Researcher: How does a nanobody grip a surface where lysines and arginines lie beside exposed hydrophobic side chains? That is the problem at this site on NADH dehydrogenase [ubiquinone] 1 alpha subcomplex subunit 2, from Echinostomatoidea.

The target is: MSTTMASLAKFGPKVKELRILLSPSAVSSKGTREFLTKHYATLKRENPQLKFMIREAQGTSPKVYTRYEYGKEAMISLVDNSAEEVLEKIKDLSRC

The starting nanobody is: QVQLVESGGGLVQAGGSLRLSCAASERISSDWDVGWFRQAPGKEREFVAAIYGSISPKDYADSVKGRFTISRDNNKNTISLQMNSLKPEDTAVYYCAADDPESDSLGPNGFAHWGQGTQVTVSS

Predicted starting complex, target first:
């Protein structure tokens, strides 16, 4: 296990929830499934104050919703992204 | 509301084994994250092992990898931790934890539901 994983991405207190939607089988969600297999454990442990929600449904396109203070939400598509591209989008969200 | 109750703790000599069990009061779907944490006196609670639903493989802290095995029995609605080759530094209160990743509930360490803990003491 790599020692560099200790600081994959850390979210500030204004981000309350990440909700990741994906298909369990569709090709468009393959990178998102791989991202979760590789990084979900580390991200969950690094961000104990942040709720990670995982929603699988057939026919859904992969996406991440970010919920901030006061009910504010944003959405980013993960369609056809590789696991690395999904990780970079998550890292970008953590820098907000 | 899910209630979690741990059992199986006790006193054991170094090199020995224990099996911890955690019973849930309601059905826990295979999609839930389940795990074990531990806390030694005067130290912060630390991660031991988890099963992250059906998406991720089992995960273990480096200090227990190869010695501990987490498992779940969805029919009996239980989560177990097999602890082999126990060492004095494994002495701690062990907590069962569970979390529904489709729920918006949040708790310590990212898990919404916790047991009251069971003591494991490993003598040298």
């Amino acid at each position: 296990m790599s020692t560099t994983m200790a600081s994959l991405a850390k979210f500030g207190p204004k981000v309350k929830e990440l909700r990741i939607l994906l298909s369990p089988s569709a090709v468009s969600s393959k990178g998102t499934r791989e991202f979760l297999t590789k990084h979900y454990a580390t991200l969950k442990r690094e961000n104990p104050q942040l709720k990670f929600m995982i929603r699988e449904a057939q026919g859904t396109s992969p996406k991440v919703y970010t919920r901030y203070e006061y009910g504010k939400e944003a959405m980013i598509s993960l369609v056809d992204n590789s696991a690395e591209e999904v990780l970079e989008k998550i890292k970008d969200l953590s820098r907000c | 509301q899910v209630q979690l109750v741990e059992s199986g703790g006790g006193l054991v000599q170094a090199g020995g084994s224990l099996r911890l069990s955690c019973a849930a009061s309601e059905r826990i779907s295979s999609d839930w994250d389940v795990g074990w944490f531990r806390q030694a006196p005067g130290k912060e609670r630390e991660f031991v092992a988890a099963i992250y639903g059906s998406i991720s493989p089992k995960d273990y802290a480096d200090s227990v990898k190869g010695r501990f095995t987490i498992s779940r029995d969805n029919n009996k609605n239980t989560i177990s931790l097999q602890m082999n080759s126990l060492k004095p530094e494994d002495t701690a209160v062990y907590y069962c934890a569970a979390d529904d990743p489709e729920s918006d509930s949040l708790g310590p360490n990212g898990f919404a539901h916790w047991g009251q803990g069971t003591q494991v003491t490993v003598s040298s």

Modeller: Every structure and binding outcome here comes from computational prediction, not measurement. Numbering is sequential along each chain, rather than by an antibody scheme, and residues belong to the binder unless I call them the target's.

Researcher: What happens with S54D/L106P?

Modeller: It scores far below the start and is dropped. Position 54 in CDR2 has no steady contact either way. In CDR3, L106 lies against target Q49, L50 and K51, whereas proline keeps only Q49. Contacts with target L36, Y40 and R55 also disappear elsewhere. This round cannot separate the two substitutions.

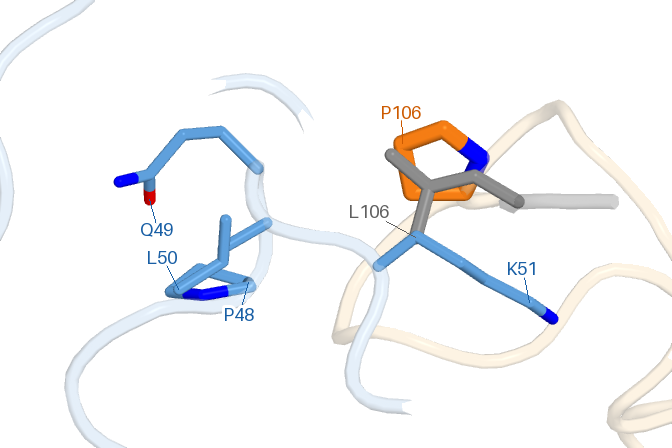
L106P beside target P48, Q49, L50 and K51, with the old side chain gray, the new one orange and target residues blue. The close-ups each come from a single predicted structure, whose polar contacts are dashed; the text counts only contacts that most of the models share.

Researcher: And S54D/S105E?

Modeller: The pair is predicted to be advantageous and becomes the running best. D54 still has no steady partner, and position 105 in CDR3 keeps its backbone hydrogen bond to target K51. Extra negative charge may suit this basic surface, but the contacts do not explain the gain.

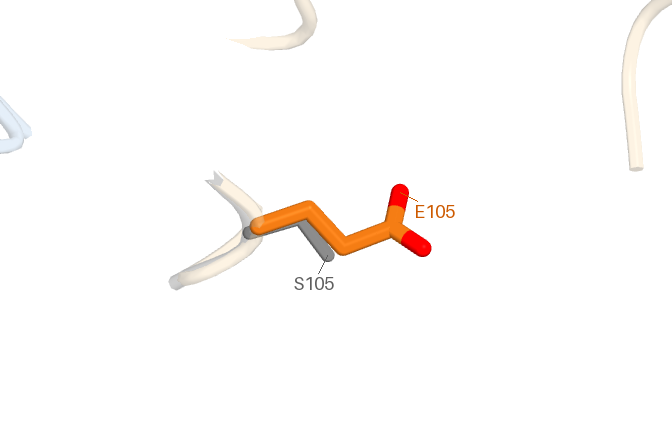
S105E, with no target residue close enough to be drawn.

Researcher: What does P57L do in CDR2?

Modeller: It is predicted to stabilize the complex and is carried forward. Proline rests against target T37, while leucine meets target Y40 in a shifted pose. D54 now touches target I54 and hydrogen-bonds to its backbone, and E102 gains a salt bridge to target R55, although D33 loses contacts with target Y40 and K44. The benefit may come from both hydrophobic packing and the repositioning.

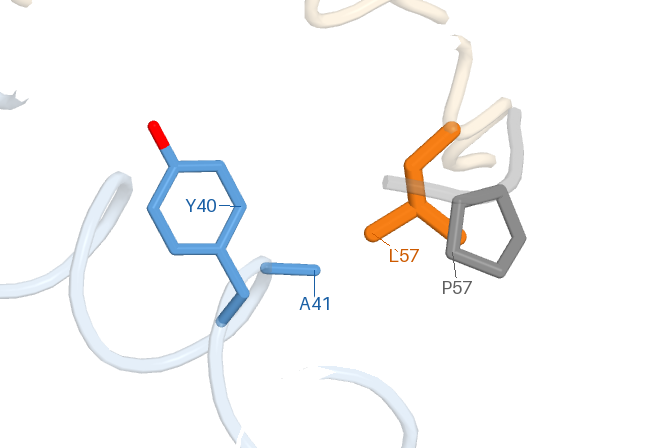
P57L near target Y40 and A41, with the old binder laid onto the new pose.

Researcher: What about D99R in CDR3?

Modeller: It scores above the running best and replaces it. Locally that is puzzling, since a salt bridge to target K51 gives way to a positive charge near target K44. However, D104 now forms a salt bridge with target K51, and E102 takes over from D100 and S103 in bonding to it through the backbone. This rearrangement may outweigh the repulsion and Y52's lost contact with target Y40.

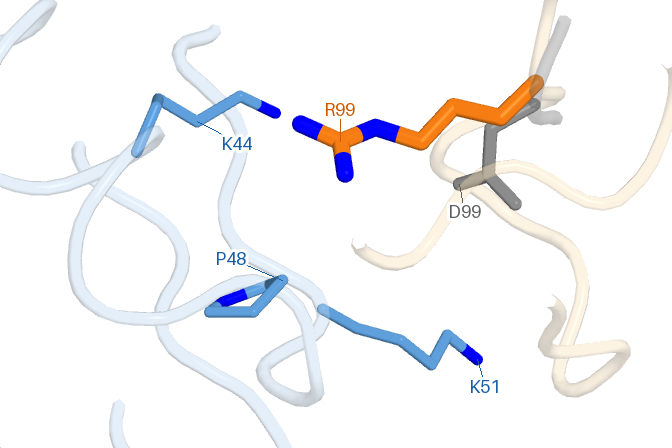
D99R with target K44, P48 and K51.

Researcher: How does I28L fare?

Modeller: It is predicted to be tolerated, without a gain, so I28 stays. Neither side chain at this CDR1 position makes steady contact with the target.

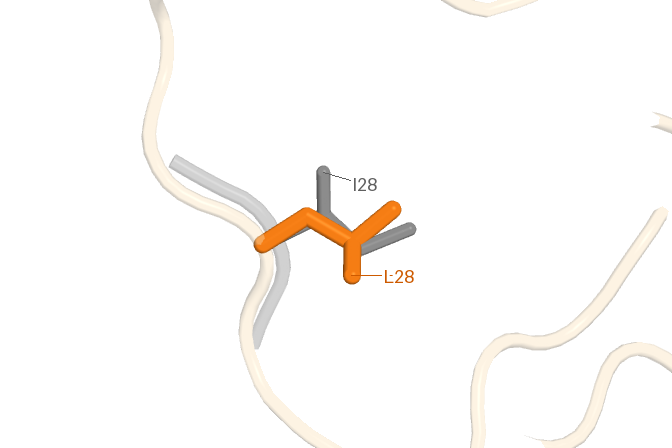
I28L, with no target residue near enough to show.

Researcher: And D54S?

Modeller: It scores below the running best, so D54 stays. Aspartate sits against target Y40 and I54, hydrogen-bonding to the former and to the backbone of the latter. Serine only grazes them. This isolates a contribution from D54 in the current pose, probably through those bonds.

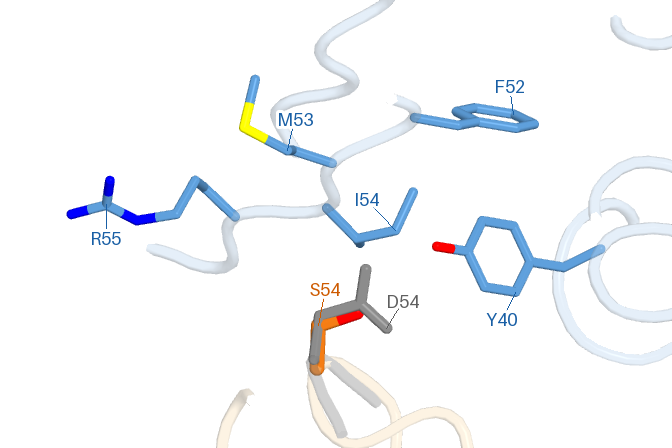
D54S with target Y40, M53, I54 and R55.

Researcher: What does L106P do alone?

Modeller: It scores about level with the running best and is not adopted. Both residues contact target Q49. Leucine no longer has the broader packing it has in the starting design, which may explain the contrast with the first round.

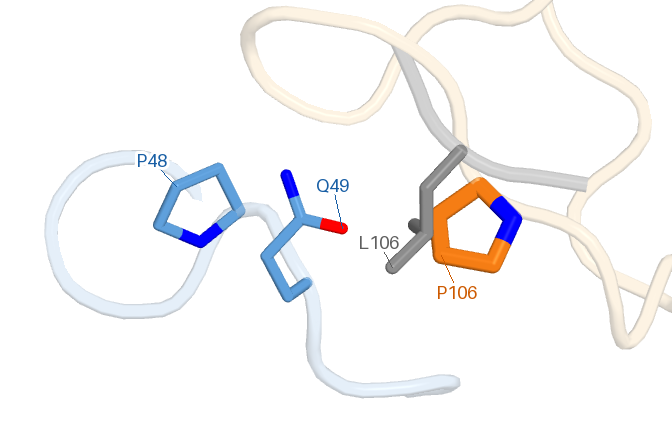
L106P beside target P48 and Q49.

Researcher: What about N109D in CDR3?

Modeller: The prediction is neutral, and N109 stays. Either residue merely brushes target P48, so the new charge has no evident partner.

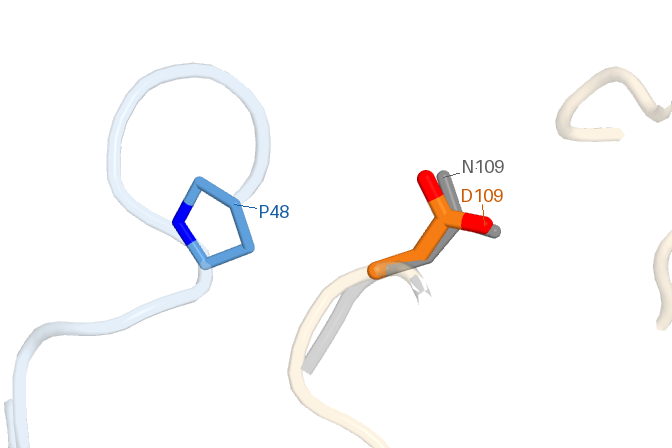
N109D beside target P48.

Researcher: And P101R in the same loop?

Modeller: It is predicted to be severely damaging and is discarded. Proline only lightly touches target K51 and M53, whereas arginine brings positive charge close to target R55. Repulsion is a plausible cause, as is losing proline's constraint on the loop.

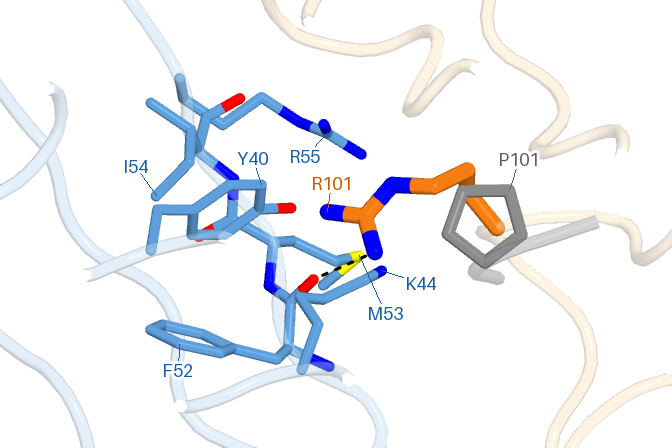
P101R with target Y40, K44, M53 and R55.

Researcher: How does I55F/L106P compare?

Modeller: It falls far below the running best. In CDR2, phenylalanine contacts target Y40 and I54 just as isoleucine does, and position 106 still meets target Q49. Since L106P alone is tolerated, I55F is the likely cause. The ring may fit poorly, though the unchanged partners do not show why.

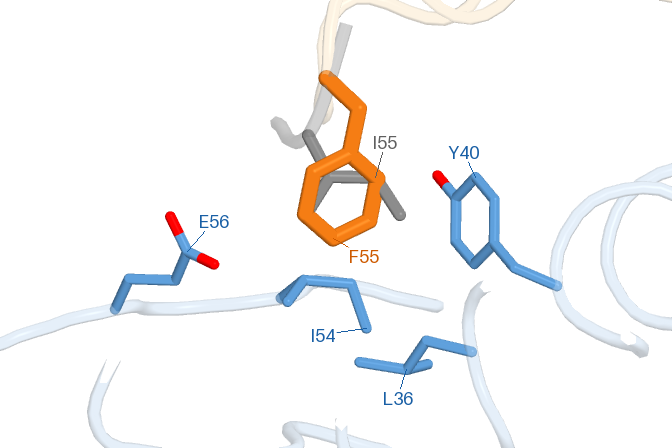
I55F with target L36, Y40, I54 and E56.

Researcher: And I55F/P101A?

Modeller: This pair is predicted to destabilize the complex greatly and is also dropped. F55 leaves target Y40 and lies against target L36, I54 and E56. A101, like proline, makes only glancing contacts. A new salt bridge from D54 to target R55 does not rescue the design, and either substitution could contribute to the loss.

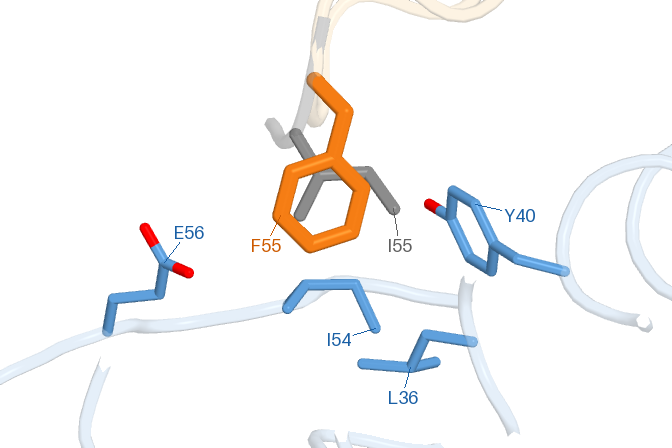
I55F among target L36, Y40, I54 and E56.

Researcher: What happens with D54E/D104E?

Modeller: It scores below the running best, so both aspartates stay. E54 keeps the hydrogen bonds and adds a salt bridge to target R55, but packs against target M53 in place of Y40 and I54. In CDR3, E104 retains the bridge to target K51. Longer, more flexible acids may cost more to hold in place, although neither substitution is isolated.

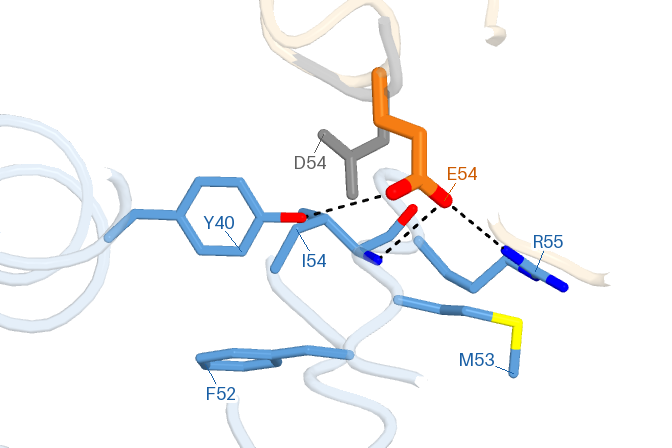
D54E with target Y40, M53, I54 and R55.

Researcher: What about Y52F/D59E in CDR2?

Modeller: It is predicted to be very damaging and is set aside. F52 still contacts target A41 and K44. E59 keeps the salt bridge to target R45 but no longer packs against it, and L57 loses contact with target A41. The longer acid may disturb the fit, or the missing hydroxyl may matter.

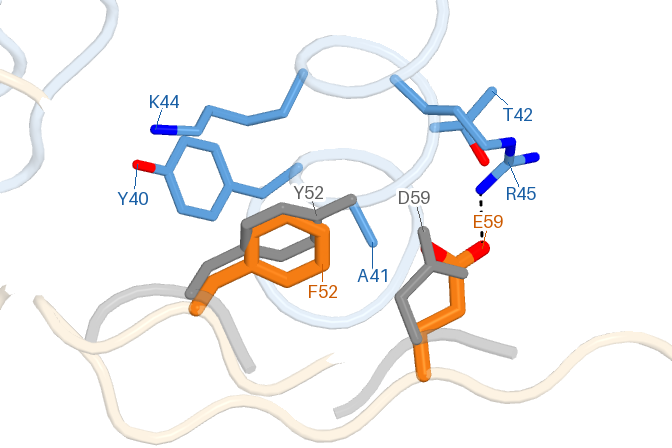
Y52F/D59E with target Y40, A41, K44 and R45.

Researcher: And D104W?

Modeller: It scores far below the running best, so D104 stays. The salt bridge to target K51 disappears, tryptophan finds no lasting partner, and the pose shifts. That suggests the charge pair helps anchor CDR3, though the added bulk could also interfere.

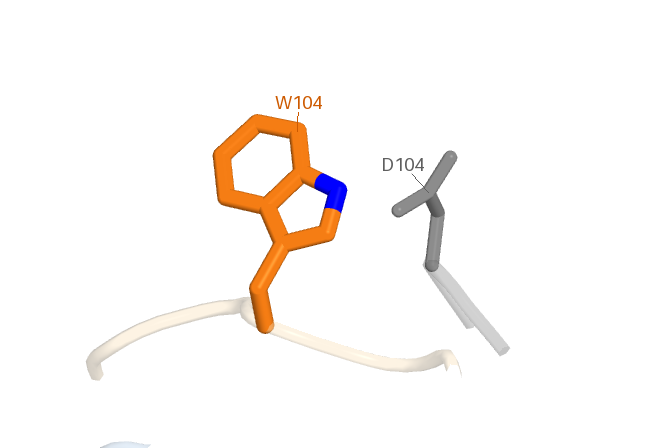
D104W, with the old binder laid onto the new pose and no target residue close enough to be drawn.

Researcher: What does I55Q do?

Modeller: It is predicted to destabilize the complex severely and is not kept. Isoleucine nestles against target Y40 and I54, while the glutamine variant cannot be placed on the target with confidence. A polar amide presumably suits this hydrophobic patch poorly.

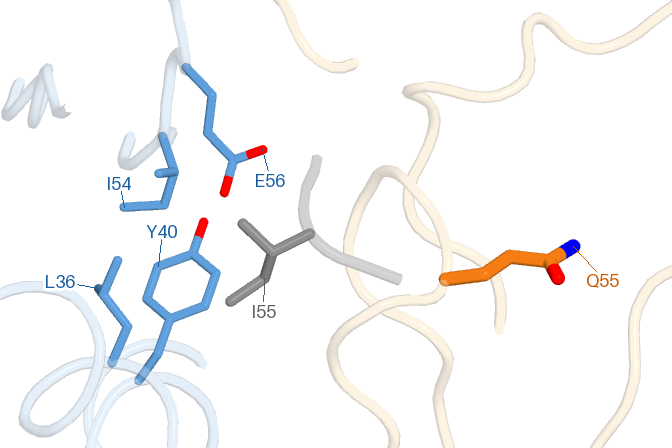
I55Q near target L36, Y40, I54 and E56, with the variant laid onto the earlier design's pose.

Researcher: How about L106Y?

Modeller: It is predicted to be tolerated, leaving the running best unchanged. Tyrosine touches target Q49 as leucine and proline do, so this contact seems to demand no particular shape.

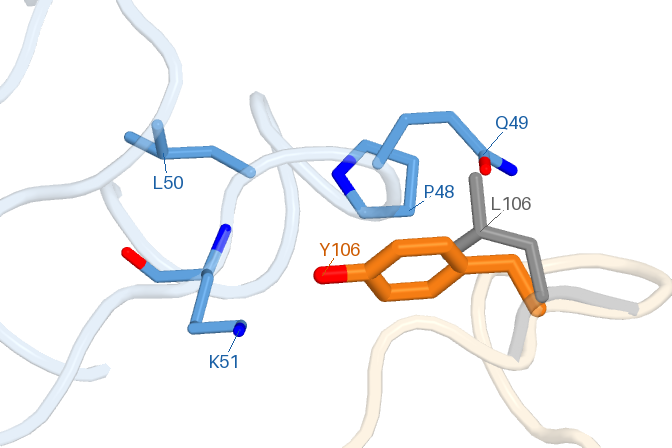
L106Y with target P48, Q49, L50 and K51.

Researcher: And L57I/R99H?

Modeller: The pair scores below the running best and is dropped. Leucine packs against target Y40 and A41, whereas isoleucine, branching nearer the backbone, only skims target L36 and T37. H99 removes the like-charge approach to target K44 but makes no steady contact. Lost packing is a plausible cause, though either substitution may be responsible.

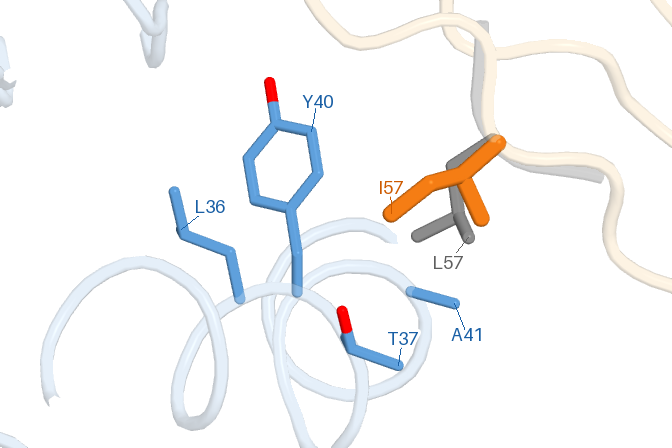
L57I with target L36, T37, Y40 and A41.

Researcher: Which design is best overall?

Modeller: The one carrying S54D/P57L/D99R/S105E. It scores far above the start, and its interface is predicted with confidence.

Its sequence is: QVQLVESGGGLVQAGGSLRLSCAASERISSDWDVGWFRQAPGKEREFVAAIYGDISLKDYADSVKGRFTISRDNNKNTISLQMNSLKPEDTAVYYCAARDPESDELGPNGFAHWGQGTQVTVSS

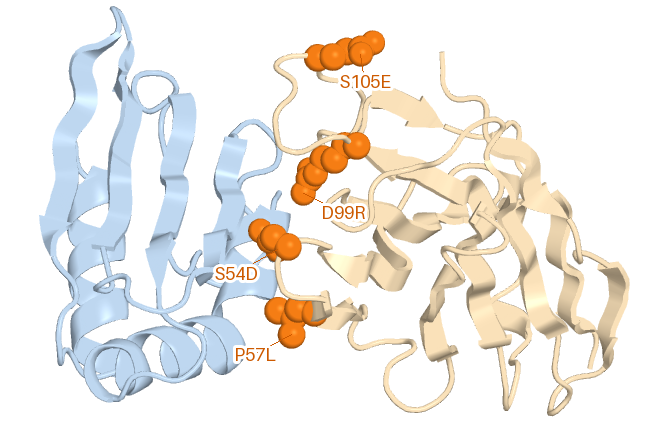
The whole final complex, with the target pale blue, the binder pale orange and side chains that differ from the start as orange spheres.

Researcher: What does this target want from a binder?

Modeller: The predictions favor a closely fitted CDR2, with aliphatic I55 and L57 covering target Y40, A41 and I54, D54 supplying hydrogen bonds, and Y52 against target A41 and K44. Around it they favor acids facing the target's bases: D31 with target R55, D33 with target K44, E102 with target R19 and R55, D104 with target K51, and D59 with target R45, which framework F47 also touches. Charge matching is not the whole story, since arginine is preferred to aspartate at 99, perhaps through the loop's arrangement.

Positions 28, 106 and 109 tolerate the substitutions tried on this design. The predictions disfavor phenylalanine or glutamine at 55, serine at 54, arginine at 101 and tryptophan at 104. Even conservative pairs of substitutions at the interface score lower, so side-chain length and shape appear to matter alongside charge.